# Designing a nanobody against a T9SS C-terminal target domain

The target is a T9SS C-terminal target domain-containing protein from Ignavibacteria.

Target sequence: MQFEFALEQNYPNPFNPVTTINFTLPNVGTTHELSQQAKLTVYNLLGQEVRTLVNEAKPAGSYQIQFDASDLPSGIYFYSLTYGNHIQTRKLALLK

Starting nanobody, numbered sequentially: QVQLQESGGGLVQAGGSLRLSCAASGRTSSILAMGWFRKAPGKEREFVAAIILGDGTTYYADSVKGRFAFSRDNAKNTVYLQMNSLKPEDTAVYYCVALLDSDDYRYFKPFYQYWGQGTQVTVSS

Structure prediction before any mutation:
Amino acid sequence: MQFEFALEQNYPNPFNPVTTINFTLPNVGTTHELSQQAKLTVYNLLGQEVRTLVNEAKPAGSYQIQFDASDLPSGIYFYSLTYGNHIQTRKLALLK
Amino acid sequence: QVQLQESGGGLVQAGGSLRLSCAASGRTSSILAMGWFRKAPGKEREFVAAIILGDGTTYYADSVKGRFAFSRDNAKNTVYLQMNSLKPEDTAVYYCVALLDSDDYRYFKPFYQYWGQGTQVTVSS
């Protein structure tokens, strides 16, 4: 099965205080079994890391995780996914 | 693209006040936030303050909370930073910054995309 790198917009957005992030990691080489380090990090408007949601080797595939922001103040945040040479960042809005 | 013009820096005694201004020109409709970073000798650039243009929400570094305050003139695409109770530790070059609004920040690593030339703020003891 072929997977392509994608970071979806979180849902719900705005959210309070839990949202879901879906992402897809692409194939490494010609097989689906190879893994690379996946990192999904949340940043505040200051550019500071406020949460690391994923930081582990993952094979190609589709993934879903929840982000619980109950300990963060309302505002705009950014989530950034890296996997090999791929990087994508999106914004999300916490509205408590 | 976007150009940023700072003004209002200068020399002031501790406890004094300055007002920085930053005027944005160019494709300003795409700006999500404007703000300031500062760079002191021997230190890394640090976030000072930012304002979300759409709703007016402000953010301040802990070191400046209660002393610095934003205002803006939407008709002129200008933000102002009132800096009160200045301390020698506030001495730095202050850079106006702008963050573009986007659905996708693909291939983009710098957080704030546009930077002014900087204005010197010097606070004497």

All structures and binding outcomes here are computed predictions, not measurements.

## Around the target's Leu45 and Ile76

Does p.Ala50Arg weaken or strengthen binding relative to the template, the best design so far? Prediction: it weakens it greatly. The binder's Ala50, in CDR2, only grazes the target's Leu45, and the mutant cannot be placed reliably. A long, charged side chain probably fits poorly beside that leucine.

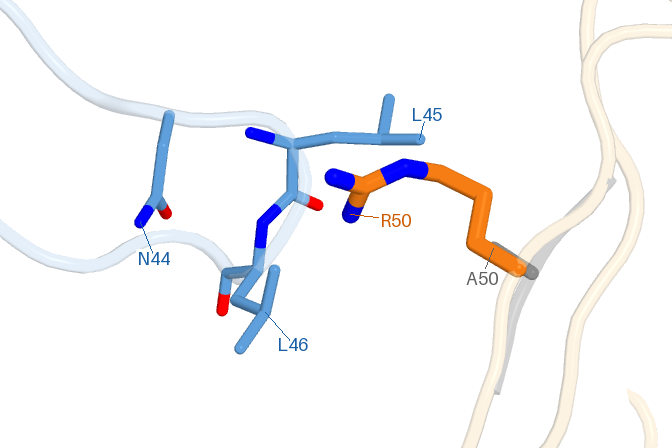
The p.Ala50Arg mutant laid onto the template's pose, with the old side chain gray, the new one orange and target Asn44, Leu45 and Leu46 blue. These views use one predicted model apiece and draw its polar contacts as dashes; the description keeps to bonds found in a majority of the models.

Is the p.Ala33Gln/p.Leu100Ser mutant a stronger binder? Prediction: no, a far weaker one. Neither Ala33 in CDR1 nor Leu100 in CDR3 holds a steady target contact, so contacts do not explain why the mutant's pose becomes uncertain.

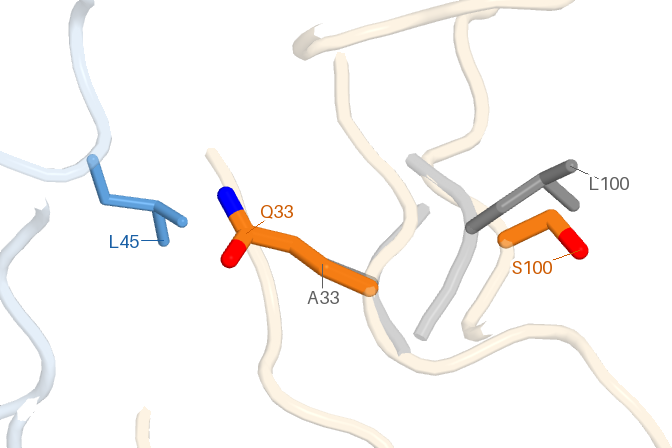
The p.Ala33Gln/p.Leu100Ser edits overlaid on the template's pose near target Leu45.

Should p.Tyr59Ile/p.Ser102Lys bind worse than the template? Prediction: yes, much worse, with no dependable pose. CDR2's Tyr59 rests against the target's Leu45, while CDR3's Ser102 brushes its Lys91. Losing the ring or bringing positive charges together could each be responsible.

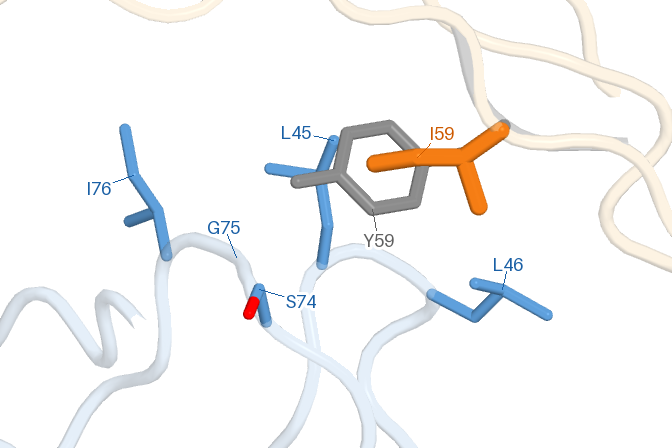
The p.Tyr59Ile edit overlaid on the template's pose near target Leu45, Leu46 and Ile76.

Does p.Tyr59Val alone weaken or strengthen binding? Prediction: it weakens it, and the pose is uncertain. Valine is hydrophobic but short, and may not cover the target's Leu45 as tyrosine does.

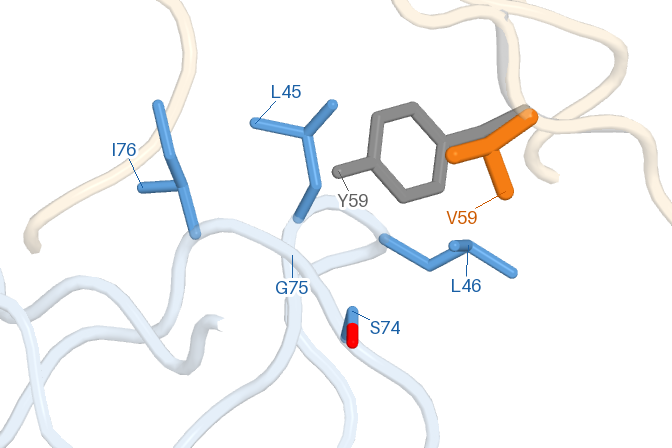
The p.Tyr59Val edit overlaid on the template's pose near target Leu45, Leu46 and Ile76.

Is the p.Ala50Phe mutant a stronger binder? Prediction: no, far weaker, with no reliable placement. An uncharged ring fares poorly like arginine, suggesting that there is little room beside the target's Leu45.

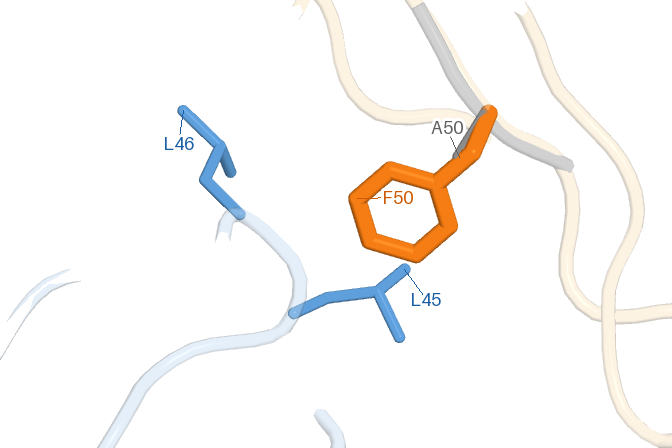
The p.Ala50Phe edit overlaid on the template's pose near target Leu45 and Leu46.

Should p.Ala50Phe/p.Phe111Trp bind worse than the template? Prediction: yes, far worse, again without a settled pose. CDR3's Phe111 lies against the target's Gly47 and Phe78. Since p.Ala50Phe is damaging alone, this says little about tryptophan.

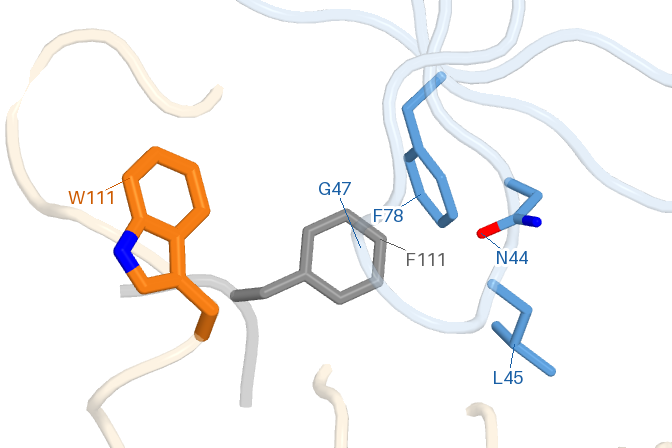
The p.Phe111Trp edit overlaid on the template's pose near target Leu45, Gly47 and Phe78.

Does p.Tyr59Ala/p.Tyr107Gly weaken or strengthen binding? Prediction: it weakens it, leaving the pose in doubt. The edits remove the ring covering the target's Leu45 and a CDR3 ring that just reaches its Ile87. This mutant alone cannot separate their effects.

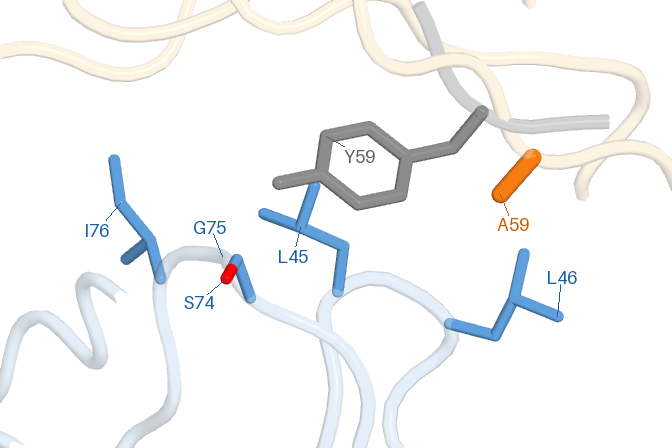
The p.Tyr59Ala edit near target Leu45, Leu46 and Ile76.

Is the p.Leu32Pro mutant a stronger binder? Prediction: no, much weaker, with no trustworthy pose. CDR1's Leu32 meets the target's Ile76. Proline may both shorten that hydrophobic contact and distort the loop.

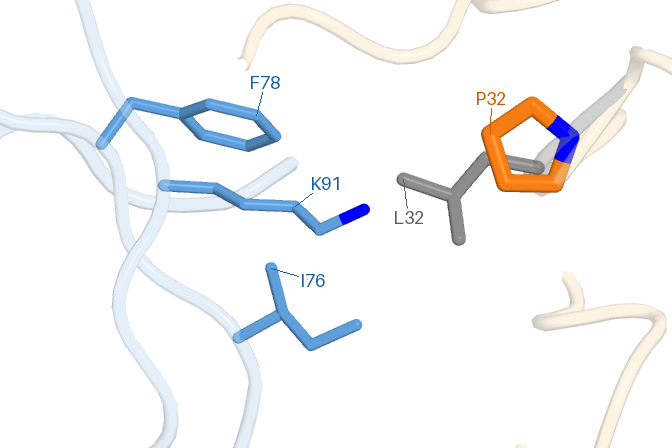
The p.Leu32Pro edit overlaid on the template's pose near target Ile76, Phe78 and Lys91.

## CDR3 and the strand from Ile87 to Lys91

Should p.Tyr107Gly alone bind worse than the template? Prediction: no, better, and it becomes the template. Glycine lightly touches the target's Ile87 and Thr89. The binder's Lys109 gains contact with target Tyr43, while Phe111 leaves target Gly47. Shedding the ring may let CDR3 settle differently. The result also points to p.Tyr59Ala as the liability in the earlier pair.

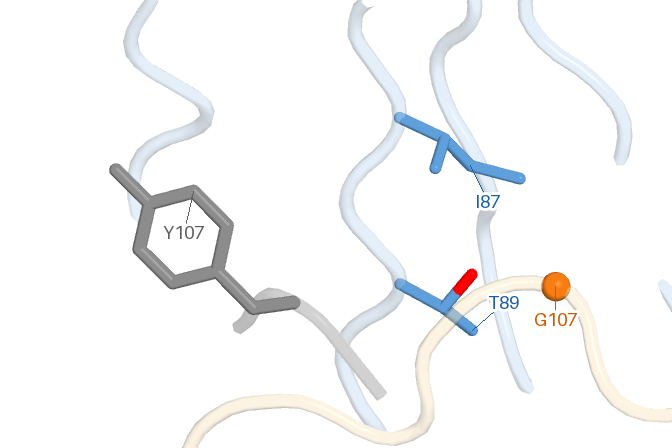
The p.Tyr107Gly edit near target Ile87 and Thr89, with the old binder laid onto the new pose.

Does p.Asp104Asn weaken or strengthen binding? Prediction: neither; it is about steady, and the template stays. Both side chains lie against the target's Gln88. Asparagine trades a hydrogen bond to the target's Thr89 backbone for one to Gln88, so the charge seems dispensable.

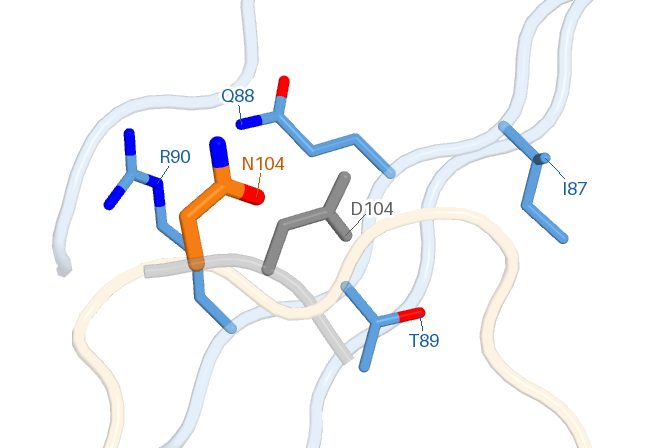
The p.Asp104Asn edit beside target Gln88 and Thr89.

Is the p.Asp101Ile/p.Asp104Trp mutant a stronger binder? Prediction: no, far weaker, and its placement is unreliable. Isoleucine cannot keep Asp101's salt bridge to the target's Lys91, and tryptophan puts bulk where Asp104 bonds to the target's backbone. Either could matter.

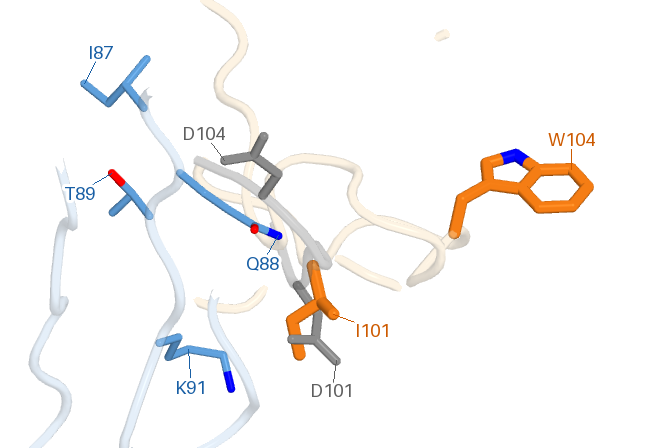
The p.Asp101Ile/p.Asp104Trp edits overlaid on the template's pose near target Gln88, Thr89 and Lys91.

Should p.Asp101Val/p.Tyr112Glu bind worse than the template? Prediction: yes, far worse, with no clear pose. Besides removing the same salt bridge, it replaces CDR3's Tyr112, which touches the target's Leu45 and hydrogen-bonds to its backbone. Glutamate seems ill suited to both jobs, though neither edit is isolated.

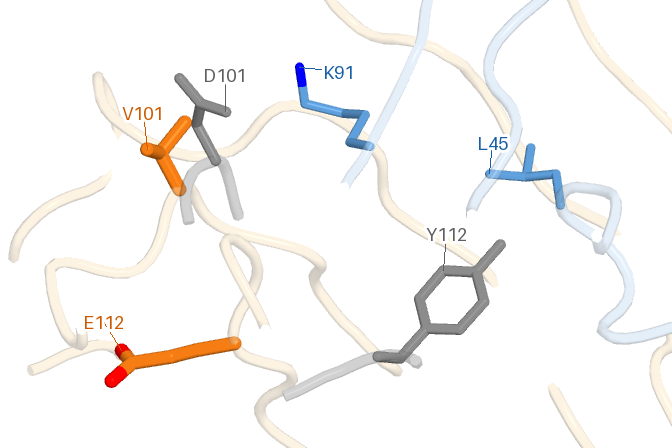
The p.Asp101Val/p.Tyr112Glu edits overlaid on the template's pose near target Leu45 and Lys91.

## The CDR loops across Leu45 and the strand

Does p.Tyr59Phe/p.Gly107Tyr weaken or strengthen binding? Prediction: it weakens it. Phe59 keeps the contact with target Leu45 and adds Gly75, and the binder's Ile52 gains target Ile76, but the restored Tyr107 has no steady partner. Undoing the helpful glycine edit could explain the loss, so phenylalanine's own effect remains unclear.

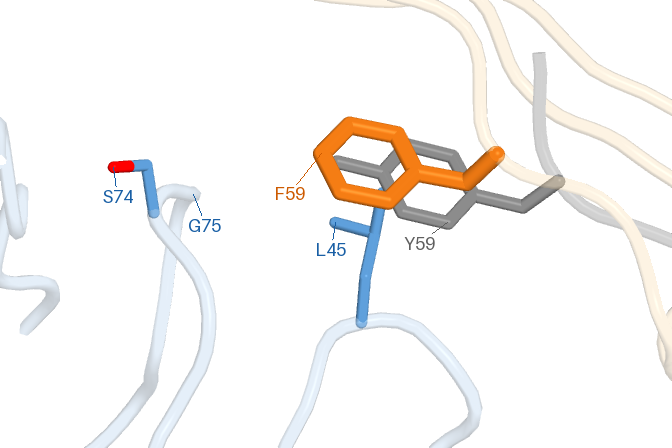
The p.Tyr59Phe edit near target Leu45, Ser74 and Gly75.

Is the p.Leu100Asp mutant a stronger binder? Prediction: yes, stronger, and it becomes the template. Leu100 has no steady contact, whereas Asp100 forms a backbone hydrogen bond with the target's Lys91. The binder's Ser102 does likewise, and Leu99 also meets that lysine. Meanwhile Asp101 loses its salt bridge, Asp104 leaves target Gln88, and Asp103 swaps a backbone bond to target Arg90 for close contact. Extra negative charge may suit this basic stretch, but the gain seems to involve a rearranged loop.

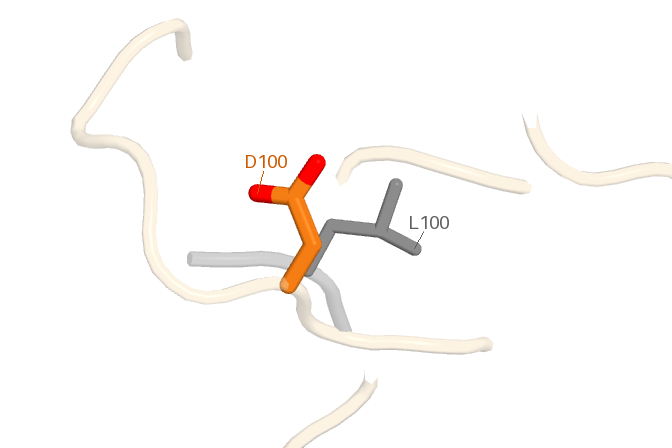
The p.Leu100Asp edit, with no target residue close enough to be drawn.

Should p.Tyr105Asp/p.Arg106His bind worse than the template? Prediction: no, better, and both edits are carried forward. In the template, CDR3's Tyr105 lies against the target's Phe78 and Thr89 and hydrogen-bonds to Lys91, while Arg106 has no steady partner. His106 takes over those contacts, reaches Arg90 and pairs backbone to backbone with Thr89. Asp105 meets Gln88 and bonds to the Thr89 backbone.

The binder's Asp103, Gly107 and Lys109 gain hydrogen bonds involving backbone atoms, with target Arg90, Thr89 and Gly47 respectively. Asp103 loses its salt bridge and packing with Arg90, and Leu99 leaves Lys91. The loop appears to shift by one residue along the strand, an effect creditable only to the pair.

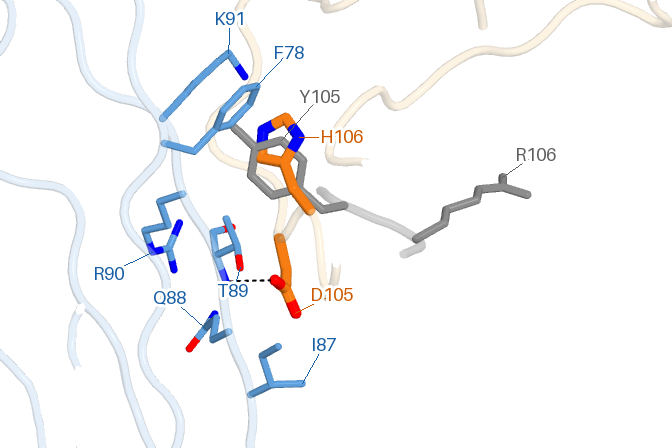
The p.Tyr105Asp/p.Arg106His edits near target Phe78 and Ile87 to Lys91, with the old binder laid onto the new pose.

Does p.Ala33Val/p.Gln113Asp weaken or strengthen binding? Prediction: it strengthens it, and both edits are kept. Val33 reaches the target's Leu45, where alanine has no steady contact. In CDR3, Gln113 skims the target's Lys91, but Asp113 has no lasting partner, and the binder's Leu32 also leaves that lysine. The added hydrophobic contact is a plausible cause, though the edits are not separated.

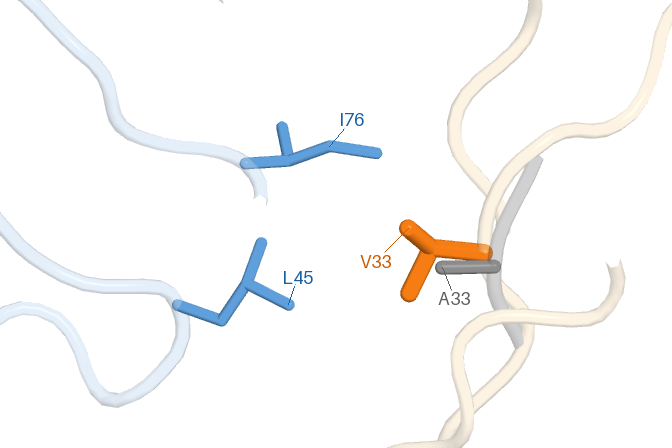
The p.Ala33Val edit near target Leu45 and Ile76.

## What this target wants

The best design combines p.Ala33Val/p.Leu100Asp/p.Tyr105Asp/p.Arg106His/p.Tyr107Gly/p.Gln113Asp. It is predicted to bind far better than the starting nanobody, with a confidently modelled interface.

Final sequence: QVQLQESGGGLVQAGGSLRLSCAASGRTSSILVMGWFRKAPGKEREFVAAIILGDGTTYYADSVKGRFAFSRDNAKNTVYLQMNSLKPEDTAVYYCVALDDSDDDHGFKPFYDYWGQGTQVTVSS

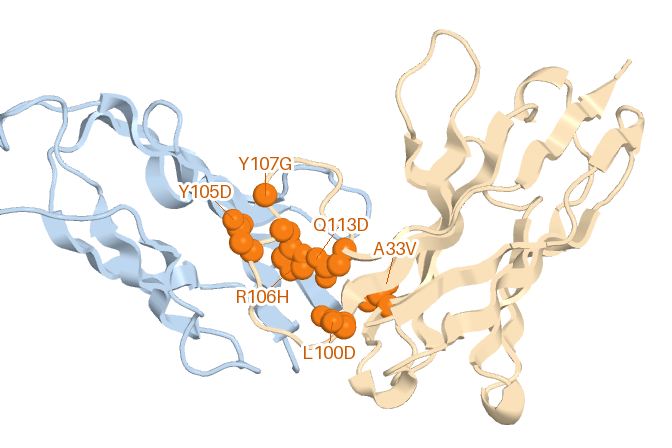
The final complex, with the target pale blue, the binder pale orange and side chains that differ from the start as orange spheres.

The predictions favor hydrophobic cover for the target's Leu45 and Leu46, supplied by the binder's Val33, Phe47, Ile52 and an aromatic ring at 59, with Tyr112 bonding to the Leu45 backbone. Leu32 covers target Ile76, while Leu99 and Phe111 cover target Phe78.

Along the target's Gln88 to Lys91, they favor a CDR3 that makes backbone hydrogen bonds, with aspartates at 100 and 105, histidine at 106 and glycine at 107. Individual salt bridges appear expendable, and position 104 accepts asparagine or aspartate in the template tested.

They argue against bulk at binder position 50, proline at 32, nonaromatic replacements at 59 and tyrosine at 107. Hydrophobic residues at 101, tryptophan at 104 and glutamate at 112 also warrant caution, though they fare poorly only in paired edits and are untested alone.